# Exploring an antibody Fv against a plasmid stabilization protein

The target is a plasmid stabilization protein from the Patescibacteria group.

Target sequence: MYRPTYTRRFEKEIKKFPKKEQVGILEKIESILENPRKFSIKLETTQPTVYRLRAGEYRIFFGLDDREKIMKIAKVERRTTQTYR

Starting Fv, numbered sequentially along each chain: VH: DVQLQESGPSLVKPSQTLSLTCSVTGDLLKFFWISWIRKFPGNRLEYMGYVSVSGKTYYNPSLKSRISITRDTSKNQYYLDLNSVTTEDTATYYCANFPLDYWGQGTLVTVSA VL: DIVLTQSPATLSVTPGNSVSLSCRASQSVGALLHWYQQKSHESPRLLIKAASTRVSGIPSRFSGSGSGTDFTLSINSVETEDFGMYFCQQSQSRPLTFGGGTKLEIK

The two are predicted to dock like this:
Amino acid sequence: MYRPTYTRRFEKEIKKFPKKEQVGILEKIESILENPRKFSIKLETTQPTVYRLRAGEYRIFFGLDDREKIMKIAKVERRTTQTYR
Amino acid sequence: DVQLQESGPSLVKPSQTLSLTCSVTGDLLKFFWISWIRKFPGNRLEYMGYVSVSGKTYYNPSLKSRISITRDTSKNQYYLDLNSVTTEDTATYYCANFPLDYWGQGTLVTVSA
Amino acid sequence: DIVLTQSPATLSVTPGNSVSLSCRASQSVGALLHWYQQKSHESPRLLIKAASTRVSGIPSRFSGSGSGTDFTLSINSVETEDFGMYFCQQSQSRPLTFGGGTKLEIK
């Protein structure tokens, strides 16, 4: 199981969202710790490698350290909405 | 700049519930998984369990019928309850983050009649 | 549970000499073996993570090696502040387990 760590950027970004949605984001991260690669999209152009996870209206970006088995959560952003209501 | 501090009674009678509090301060604390570890007389360390950021728990199977780990994130406090204690539960109790790189100072709990 | 066996139980050393502490796992832990120091009346302090990665702020005289089942913590030129207990800990399998410790003491 990977151990999650969180960047200061992620902490600042997640605080902007309603608390219920913050919990949902964290629950989604924790749900994939056994196999982060299976449930995410690898972004091929990045060094170090970055993965993207969808959590409802949010996208979560993270890196992996396989030697220390760490999932480093780098940022979270809200997906673009098309319309109001 | 993370600080953890254990608090609670230093003496508990057999068959009672041992209840401890971990108070956490510092910048990144709301995303910490909090673990409880105890050190017996004779320097043996035992990992007791954790509570995750989302409130999921893991308990060491040796303790799972007796242990409860809970939290109040609004207070940055984390709680250990150990039921039905015996003198064999006498130990120094620590809270720490997961993966155990920040530790509290420890609190000695003696179980004695 | 993965049992970690540390040896020797006590190691007496004159400051300035070098020492090695052993930790052997009952089954493979890969590289997920960590080393802690605990001085009297203090909490454990993480020294080495993932077998060989020194934690920021830990003196370079501390080093770790090994993988699988056999691990070593080395202290080059022991200083008086280094005396105390040393524990290994594995994070490969739950529950997390600790070794029985090695006491490093002045000869």
């Amino acid at each position: 199981m990977y151990r999650p760590t969180y960047t200061r950027r992620f902490e600042k970004e997640i605080k902007k969202f309603p608390k219920k949605e913050q919990v949902g984001i964290l629950e989604k991260i924790e749900s994939i710790l056994e196999n982060p690669r299976k449930f995410s999209i690898k972004l091929e152009t990045t060094q170090p490698t970055v993965y993207r996870l969808r959590a409802g209206e949010y996208r979560i970006f993270f890196g992996l350290d396989d030697r220390e088995k760490i999932m480093k959560i780098a940022k979270v952003e809200r997906r673009t909405t098309q319309t109001y209501r | 700049d993370v600080q953890l501090q254990e608090s609670g009674p230093s003496l508990v009678k057999p068959s009672q519930t041992l209840s401890l509090t971990c108070s956490v301060t510092g910048d990144l604390l709301k995303f910490f998984w909090i673990s409880w570890i105890r050190k017996f007389p004779g320097n043996r360390l035992e990992y007791m369990g954790y509570v995750s950021v989302s409130g999921k728990t893991y308990y060491n199977p040796s303790l799972k019928s007796r242990i409860s780990i809970t939290r109040d994130t609004s207070k940055n406090q984390y709680y250990l309850d150990l039921n039905s204690v015996t003198t064999e539960d006498t130990a120094t109790y620590y809270c720490a983050n997961f993966p155990l790189d920040y530790w509290g100072q420890g609190t000695l709990v003696t179980v004695s009649a | 549970d993965i049992v970690l066996t540390q040896s020797p139980a006590t190691l007496s050393v004159t400051p300035g000499n070098s020492v090695s502490l052993s930790c052997r796992a009952s089954q493979s832990v890969g590289a997920l073996l960590h080393w802690y120091q605990q001085k009297s009346h203090e909490s454990p302090r993480l020294l080495i993570k993932a077998a060989s990665t020194r934690v920021s702020g830990i003196p370079s005289r501390f080093s770790g090696s090994g993988s699988g089942t056999d691990f070593t913590l080395s202290i080059n030129s022991v200083e008086t502040e280094d005396f105390g207990m040393y524990f290994c800990q594995q994070s490969q399998s739950r529950p997390l387990t600790f070794g029985g410790g090695t006491k490093l003491e002045i000869k």

All structures and effects on binding are computed, and none has been tested in the laboratory.

## 1. Light K49S

What happens when a lysine in the light framework is shortened to serine?

Result: Predicted affinity stays about the same, and the starting design remains the parent sequence. Light K49 lies against target E68 and forms a salt bridge with it, whereas serine only grazes target R3. Light A50 and T53 also lose their hydrogen bonds to target R67. New contacts may compensate: heavy D27 pairs with target K15, and heavy L29 meets target F10 and I14.

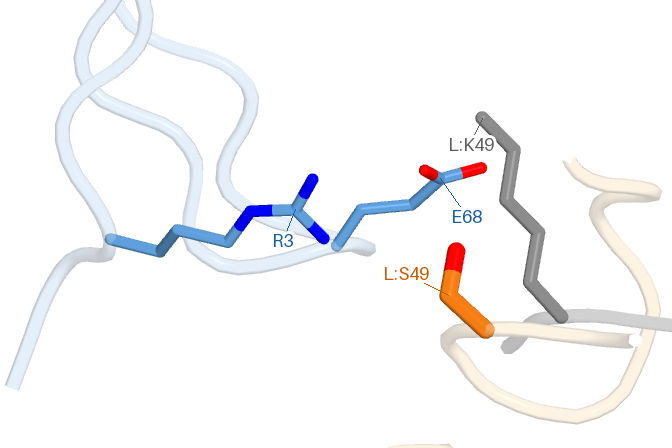
Light K49S is shown with target R3 and E68, with the old side chain gray, the new one orange and target residues blue. In every panel, a dashed line is a polar contact in that particular model; the description keeps to bonds found in a majority of the models.

## 2. Heavy F31H

How does a more polar ring fare in place of this CDR-H1 phenylalanine?

Result: Computed binding hardly changes, so the parent sequence is kept. Heavy F31 sits against a largely hydrophobic patch of target Y6, F10, E11, I14 and L26, while histidine finds no lasting contact. Heavy L28 and L29 reach target L26 and Y6, respectively, which suggests that neighboring leucines can cover part of the patch. Heavy D27 gains a salt bridge to target K15, while the light chain loses polar contacts with target R67 and E68.

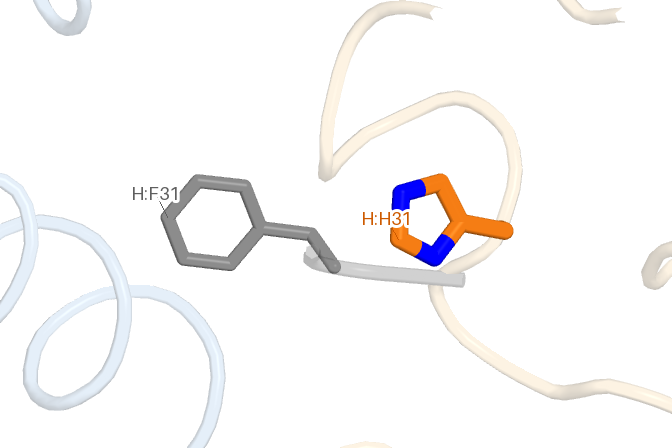
Heavy F31H is shown with the old binder laid onto the new pose and no target residue near enough to draw.

## 3. Heavy F98L

What is the effect of exchanging an aromatic ring in CDR-H3 for leucine?

Result: The predicted effect is neutral, and the mutation is not carried forward. Heavy F98 rests against target R3, which leucine only brushes. Heavy W33 loses contact with target E30, and light K49 loses its salt bridge to target E68. These losses may be balanced in CDR-H1, where heavy D27, L28 and L29 pick up target K15, L26 and Y6, respectively.

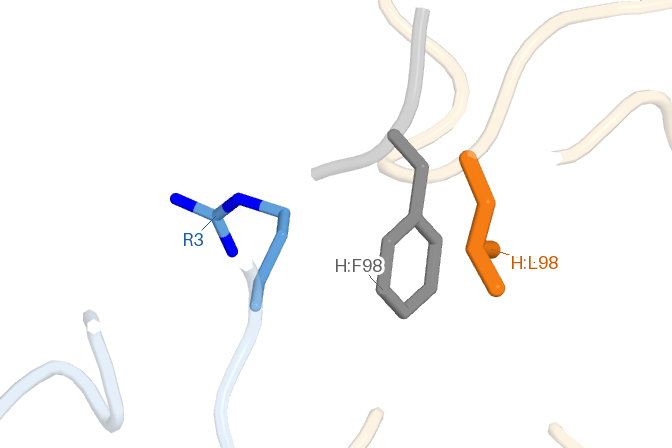
Heavy F98L is shown beside target R3.

## 4. Heavy F31M

What does a flexible, nonpolar methionine do at heavy position 31?

Result: The modelled interface is about as good as before, and the parent sequence stays. Although hydrophobic, methionine keeps none of the ring's steady contacts. Heavy L29 instead settles against target Y6, F10 and L26, so the loop appears to have another way of covering this surface.

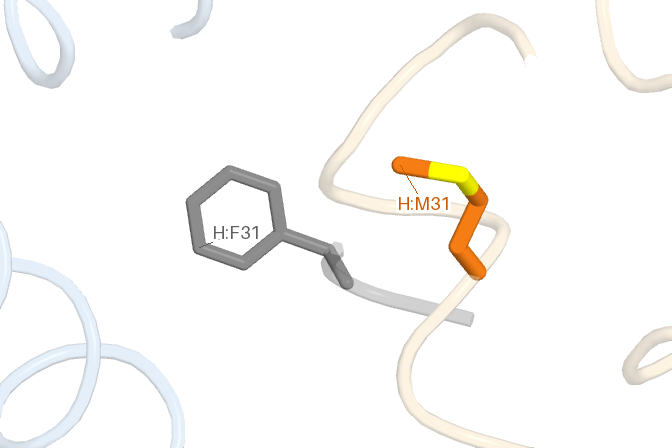
Heavy F31M is shown with the old binder superimposed on the new pose, without any target residue in drawing range.

## 5. Heavy S52R

How does the design respond to a long, positively charged arginine in place of this CDR-H2 serine?

Result: Predicted affinity is essentially level, and serine is retained. Heavy S52 hydrogen-bonds to target E30; arginine lies along that glutamate and forms a salt bridge. Heavy D27, L28 and L29 gain contacts, but heavy W33 parts from target E30, heavy V53 leaves target L26, and light K49 loses its salt bridge. The new charge pair seems to come with a rearrangement that brings no net benefit.

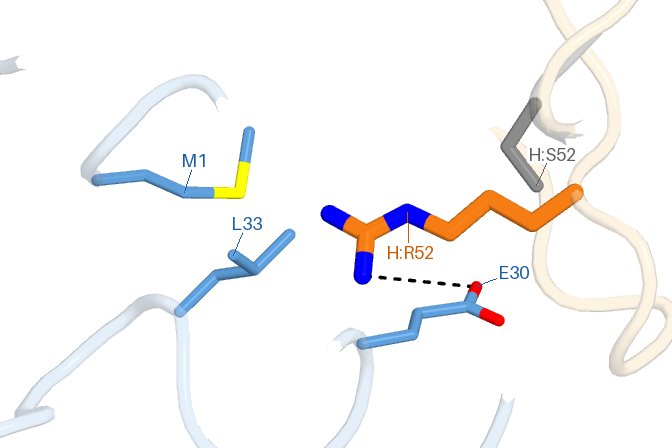
Heavy S52R is shown with target M1, E30 and L33.

## 6. Heavy S54K

What follows when lysine replaces the serine two positions along in CDR-H2?

Result: Computed binding goes down sharply, and the mutation is discarded. Heavy S54 touches target E27 and hydrogen-bonds to target E30 through both backbone and side chain. The lysine variant cannot be placed reliably on the target, so its contacts are unknown. A positive charge might seem suited to these glutamates, but losing the hydroxyl and adding a long chain probably disrupts the close fit around target E30.

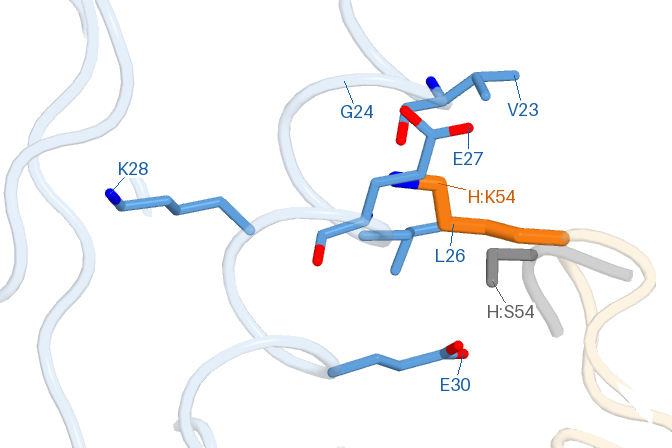
Heavy S54K is laid onto the earlier design's pose near target V23, L26, E27 and E30.

## 7. Heavy W33Y

What comes of trading the CDR-H1 tryptophan for the smaller tyrosine?

Result: The variant is expected to bind about as well as the parent sequence, which is kept. Heavy W33 spans target M1, E30 and L33, while tyrosine holds only the last of these. The light chain also gives up polar contacts with target R67 and E68. Heavy L29 may make up the difference through new contacts with target Y6, F10 and L26.

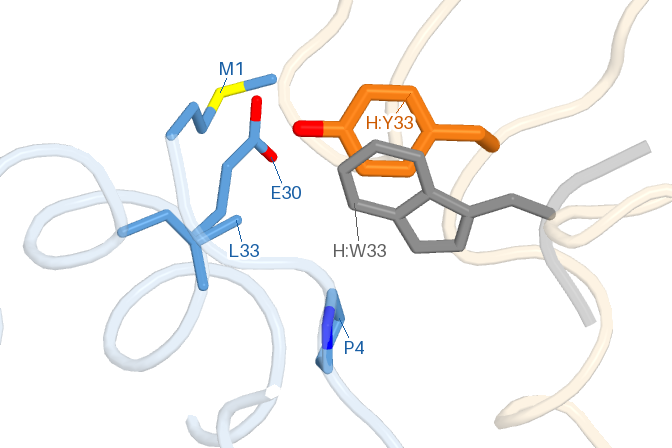
Heavy W33Y is shown among target M1, P4, E30 and L33.

## 8. Heavy Y50V

How does a compact valine compare with this CDR-H2 tyrosine?

Result: There is little change in computed binding, and tyrosine stays. Heavy Y50 only skims target M1, so presumably little is lost when valine makes no stable contact. Elsewhere, heavy L29 gains target Y6, F10 and I14, while light K49 and T53 lose their polar links to target E68 and R67, respectively.

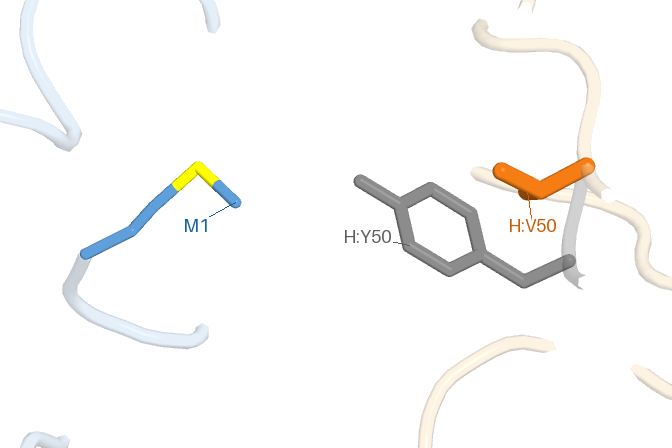
Heavy Y50V is shown with target M1.

## 9. Heavy S52H

What is the effect of histidine at heavy position 52?

Result: The modelled interface deteriorates severely, leaving the parent sequence in place. Serine supplies a hydrogen bond to target E30, but with histidine no dependable binding arrangement emerges. Size alone is an unlikely cause, since arginine is tolerated here. A rigid ring close to the backbone may be unable to adjust around the glutamate as a flexible chain can.

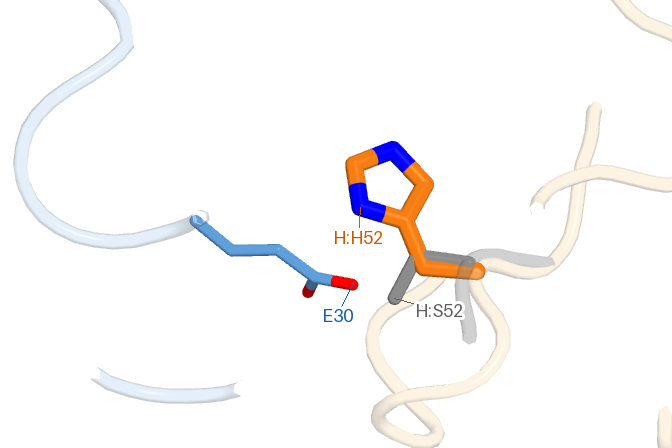
Heavy S52H is laid onto the earlier design's pose beside target E30.

## 10. Heavy F31L

What happens with a branched, aliphatic leucine at heavy position 31?

Result: Predicted affinity holds roughly steady, and phenylalanine is retained. Leucine makes no persistent contact with the patch that the ring covers, while heavy L29 gains target L26. As with histidine and methionine, a neighbor seems to compensate, although this modest gain does not fully explain why the ring is so dispensable.

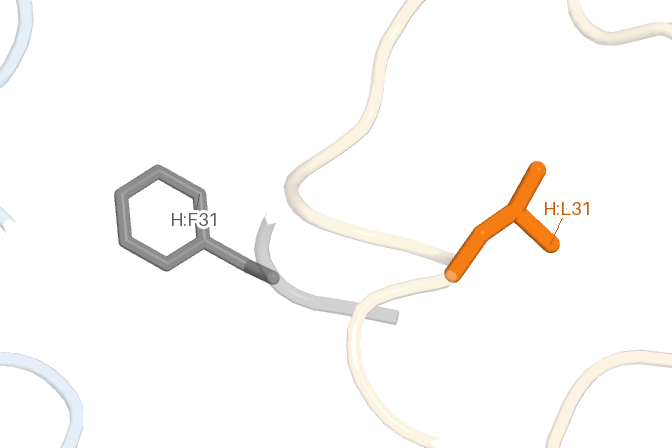
Heavy F31L is shown with the old binder overlaid on the new pose and no target residue close enough to appear.

## 11. Light L32F

How does the design fare when a CDR-L1 leucine becomes phenylalanine?

Result: The predicted effect is negative, so the mutation is dropped. Light L32 lies against target E68 and K69, whose side chains offer nonpolar stems beneath their charged tips. The variant's position on the target is uncertain, leaving no contacts to compare. The broader, flat ring may fit this surface less well than leucine.

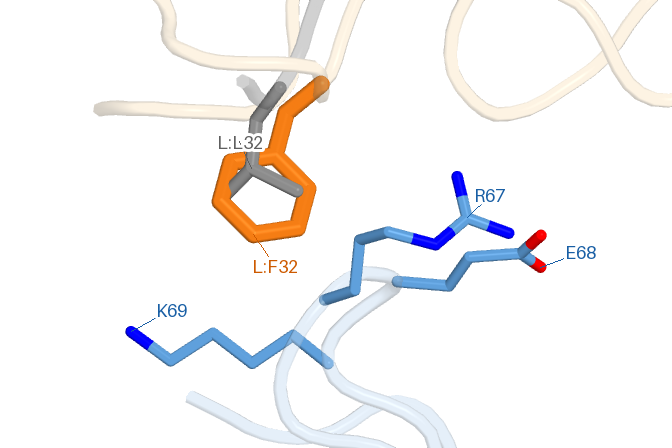
Light L32F is shown with target R67, E68 and K69.

## 12. Heavy F98I

What does the beta-branched isoleucine do in place of the CDR-H3 phenylalanine?

Result: Computed binding is about unchanged, and the parent sequence stands. Like leucine, isoleucine reduces the contact with target R3 to a glancing one, and heavy W33 loses target E30. Heavy D27 again forms a salt bridge with target K15, while heavy L28 and L29 reach target L26 and Y6, possibly offsetting the losses.

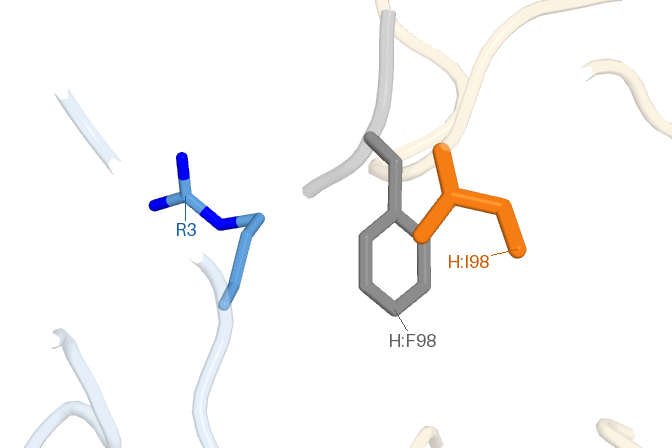
Heavy F98I is shown next to target R3.

## 13. Heavy S54T

What follows from adding a methyl group to heavy S54, making it threonine?

Result: Predicted affinity rises, and this variant becomes the parent sequence. Threonine preserves serine's contact with target E27 and its backbone and side-chain hydrogen bonds to target E30. It also fits against target L26 and E30. The likely benefit is that the methyl group fills space along the target helix while the hydroxyl, which lysine lacks, keeps its partner.

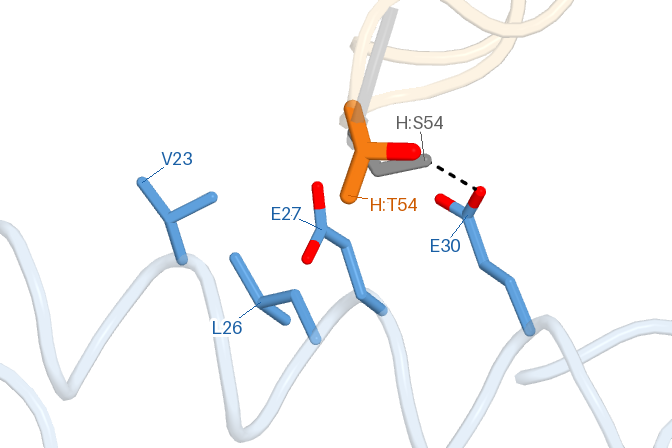
Heavy S54T is shown with target V23, L26, E27 and E30.

## 14. Heavy F98I

How does isoleucine at heavy position 98 fare in the parent sequence carrying heavy T54?

Result: This variant is expected to be a much weaker binder, so phenylalanine stays. In this parent sequence, heavy F98 contacts both target M1 and R3, and isoleucine keeps only the arginine. Heavy T54 also loses its backbone hydrogen bond to target E30. The compensating CDR-H1 contacts of trial 12 do not appear, and the ring may now help support the pose that CDR-H2 needs. A mutation tolerated in one background can be costly in another.

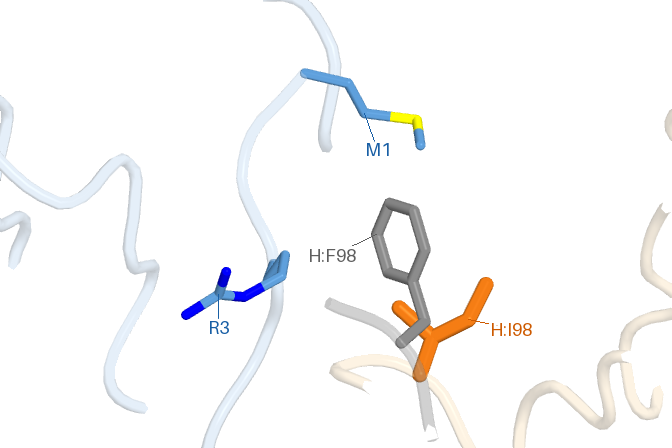
Heavy F98I is shown with target M1 and R3.

## 15. Heavy V53A

What happens when the valine beside heavy T54 is trimmed to alanine?

Result: The modelled interface improves greatly, and the mutation joins heavy S54T in the parent sequence. Both valine and alanine hydrogen-bond to target E30 through the backbone, and the only new contact is elsewhere, between light R94 and target M1. The contacts do not explain a gain this large. One possibility is that the smaller side chain lets the Fv settle more comfortably on the target.

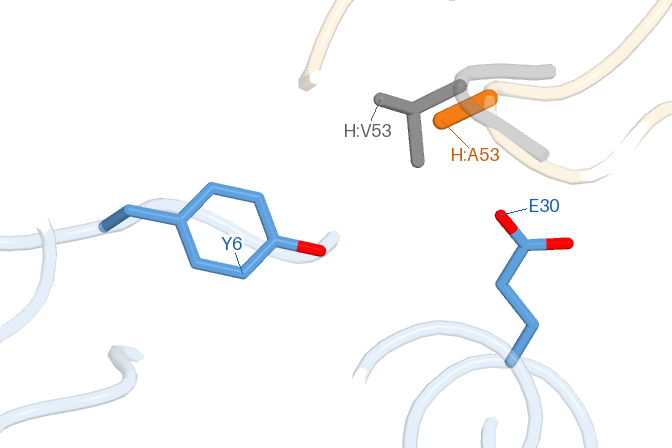
Heavy V53A is shown with target Y6 and E30.

## What the predictions favor

The best design combines heavy V53A and S54T, and its predicted affinity is far above that of the starting Fv.

Final sequence: VH: DVQLQESGPSLVKPSQTLSLTCSVTGDLLKFFWISWIRKFPGNRLEYMGYVSATGKTYYNPSLKSRISITRDTSKNQYYLDLNSVTTEDTATYYCANFPLDYWGQGTLVTVSA VL: DIVLTQSPATLSVTPGNSVSLSCRASQSVGALLHWYQQKSHESPRLLIKAASTRVSGIPSRFSGSGSGTDFTLSINSVETEDFGMYFCQQSQSRPLTFGGGTKLEIK

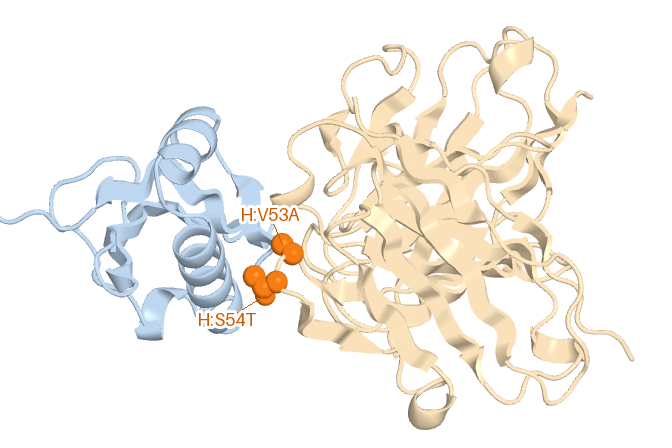
The final complex is shown with the target pale blue, the binder pale orange and the changed side chains, heavy A53 and T54, as orange spheres.

The predictions favor a compact CDR-H2 around target E30, hydrogen-bonded by heavy S52, the backbone of heavy A53, and heavy T54. Heavy position 53 does better with a small side chain, and position 54 with a hydroxyl plus a little nonpolar bulk.

Aromatic residues cover the nearby surface. Heavy F98 meets target M1 and R3 and is worth keeping alongside heavy T54. Heavy W33 spans target M1, P4, E30 and L33, and heavy F31 covers the patch around target F10, although both tolerate the replacements tried in the starting design.

On the light chain, leucine suits position 32 against target E68 and K69. Light A50 and S52 hydrogen-bond to target R67, and light R94 forms a salt bridge with target E34, though no mutation tests these three directly.

The models argue against lysine at heavy 54, histidine at heavy 52, phenylalanine at light 32, and isoleucine at heavy 98 together with heavy T54. Near the target's glutamates, small adjustments of shape that preserve hydrogen bonds do more for predicted binding than added positive charge.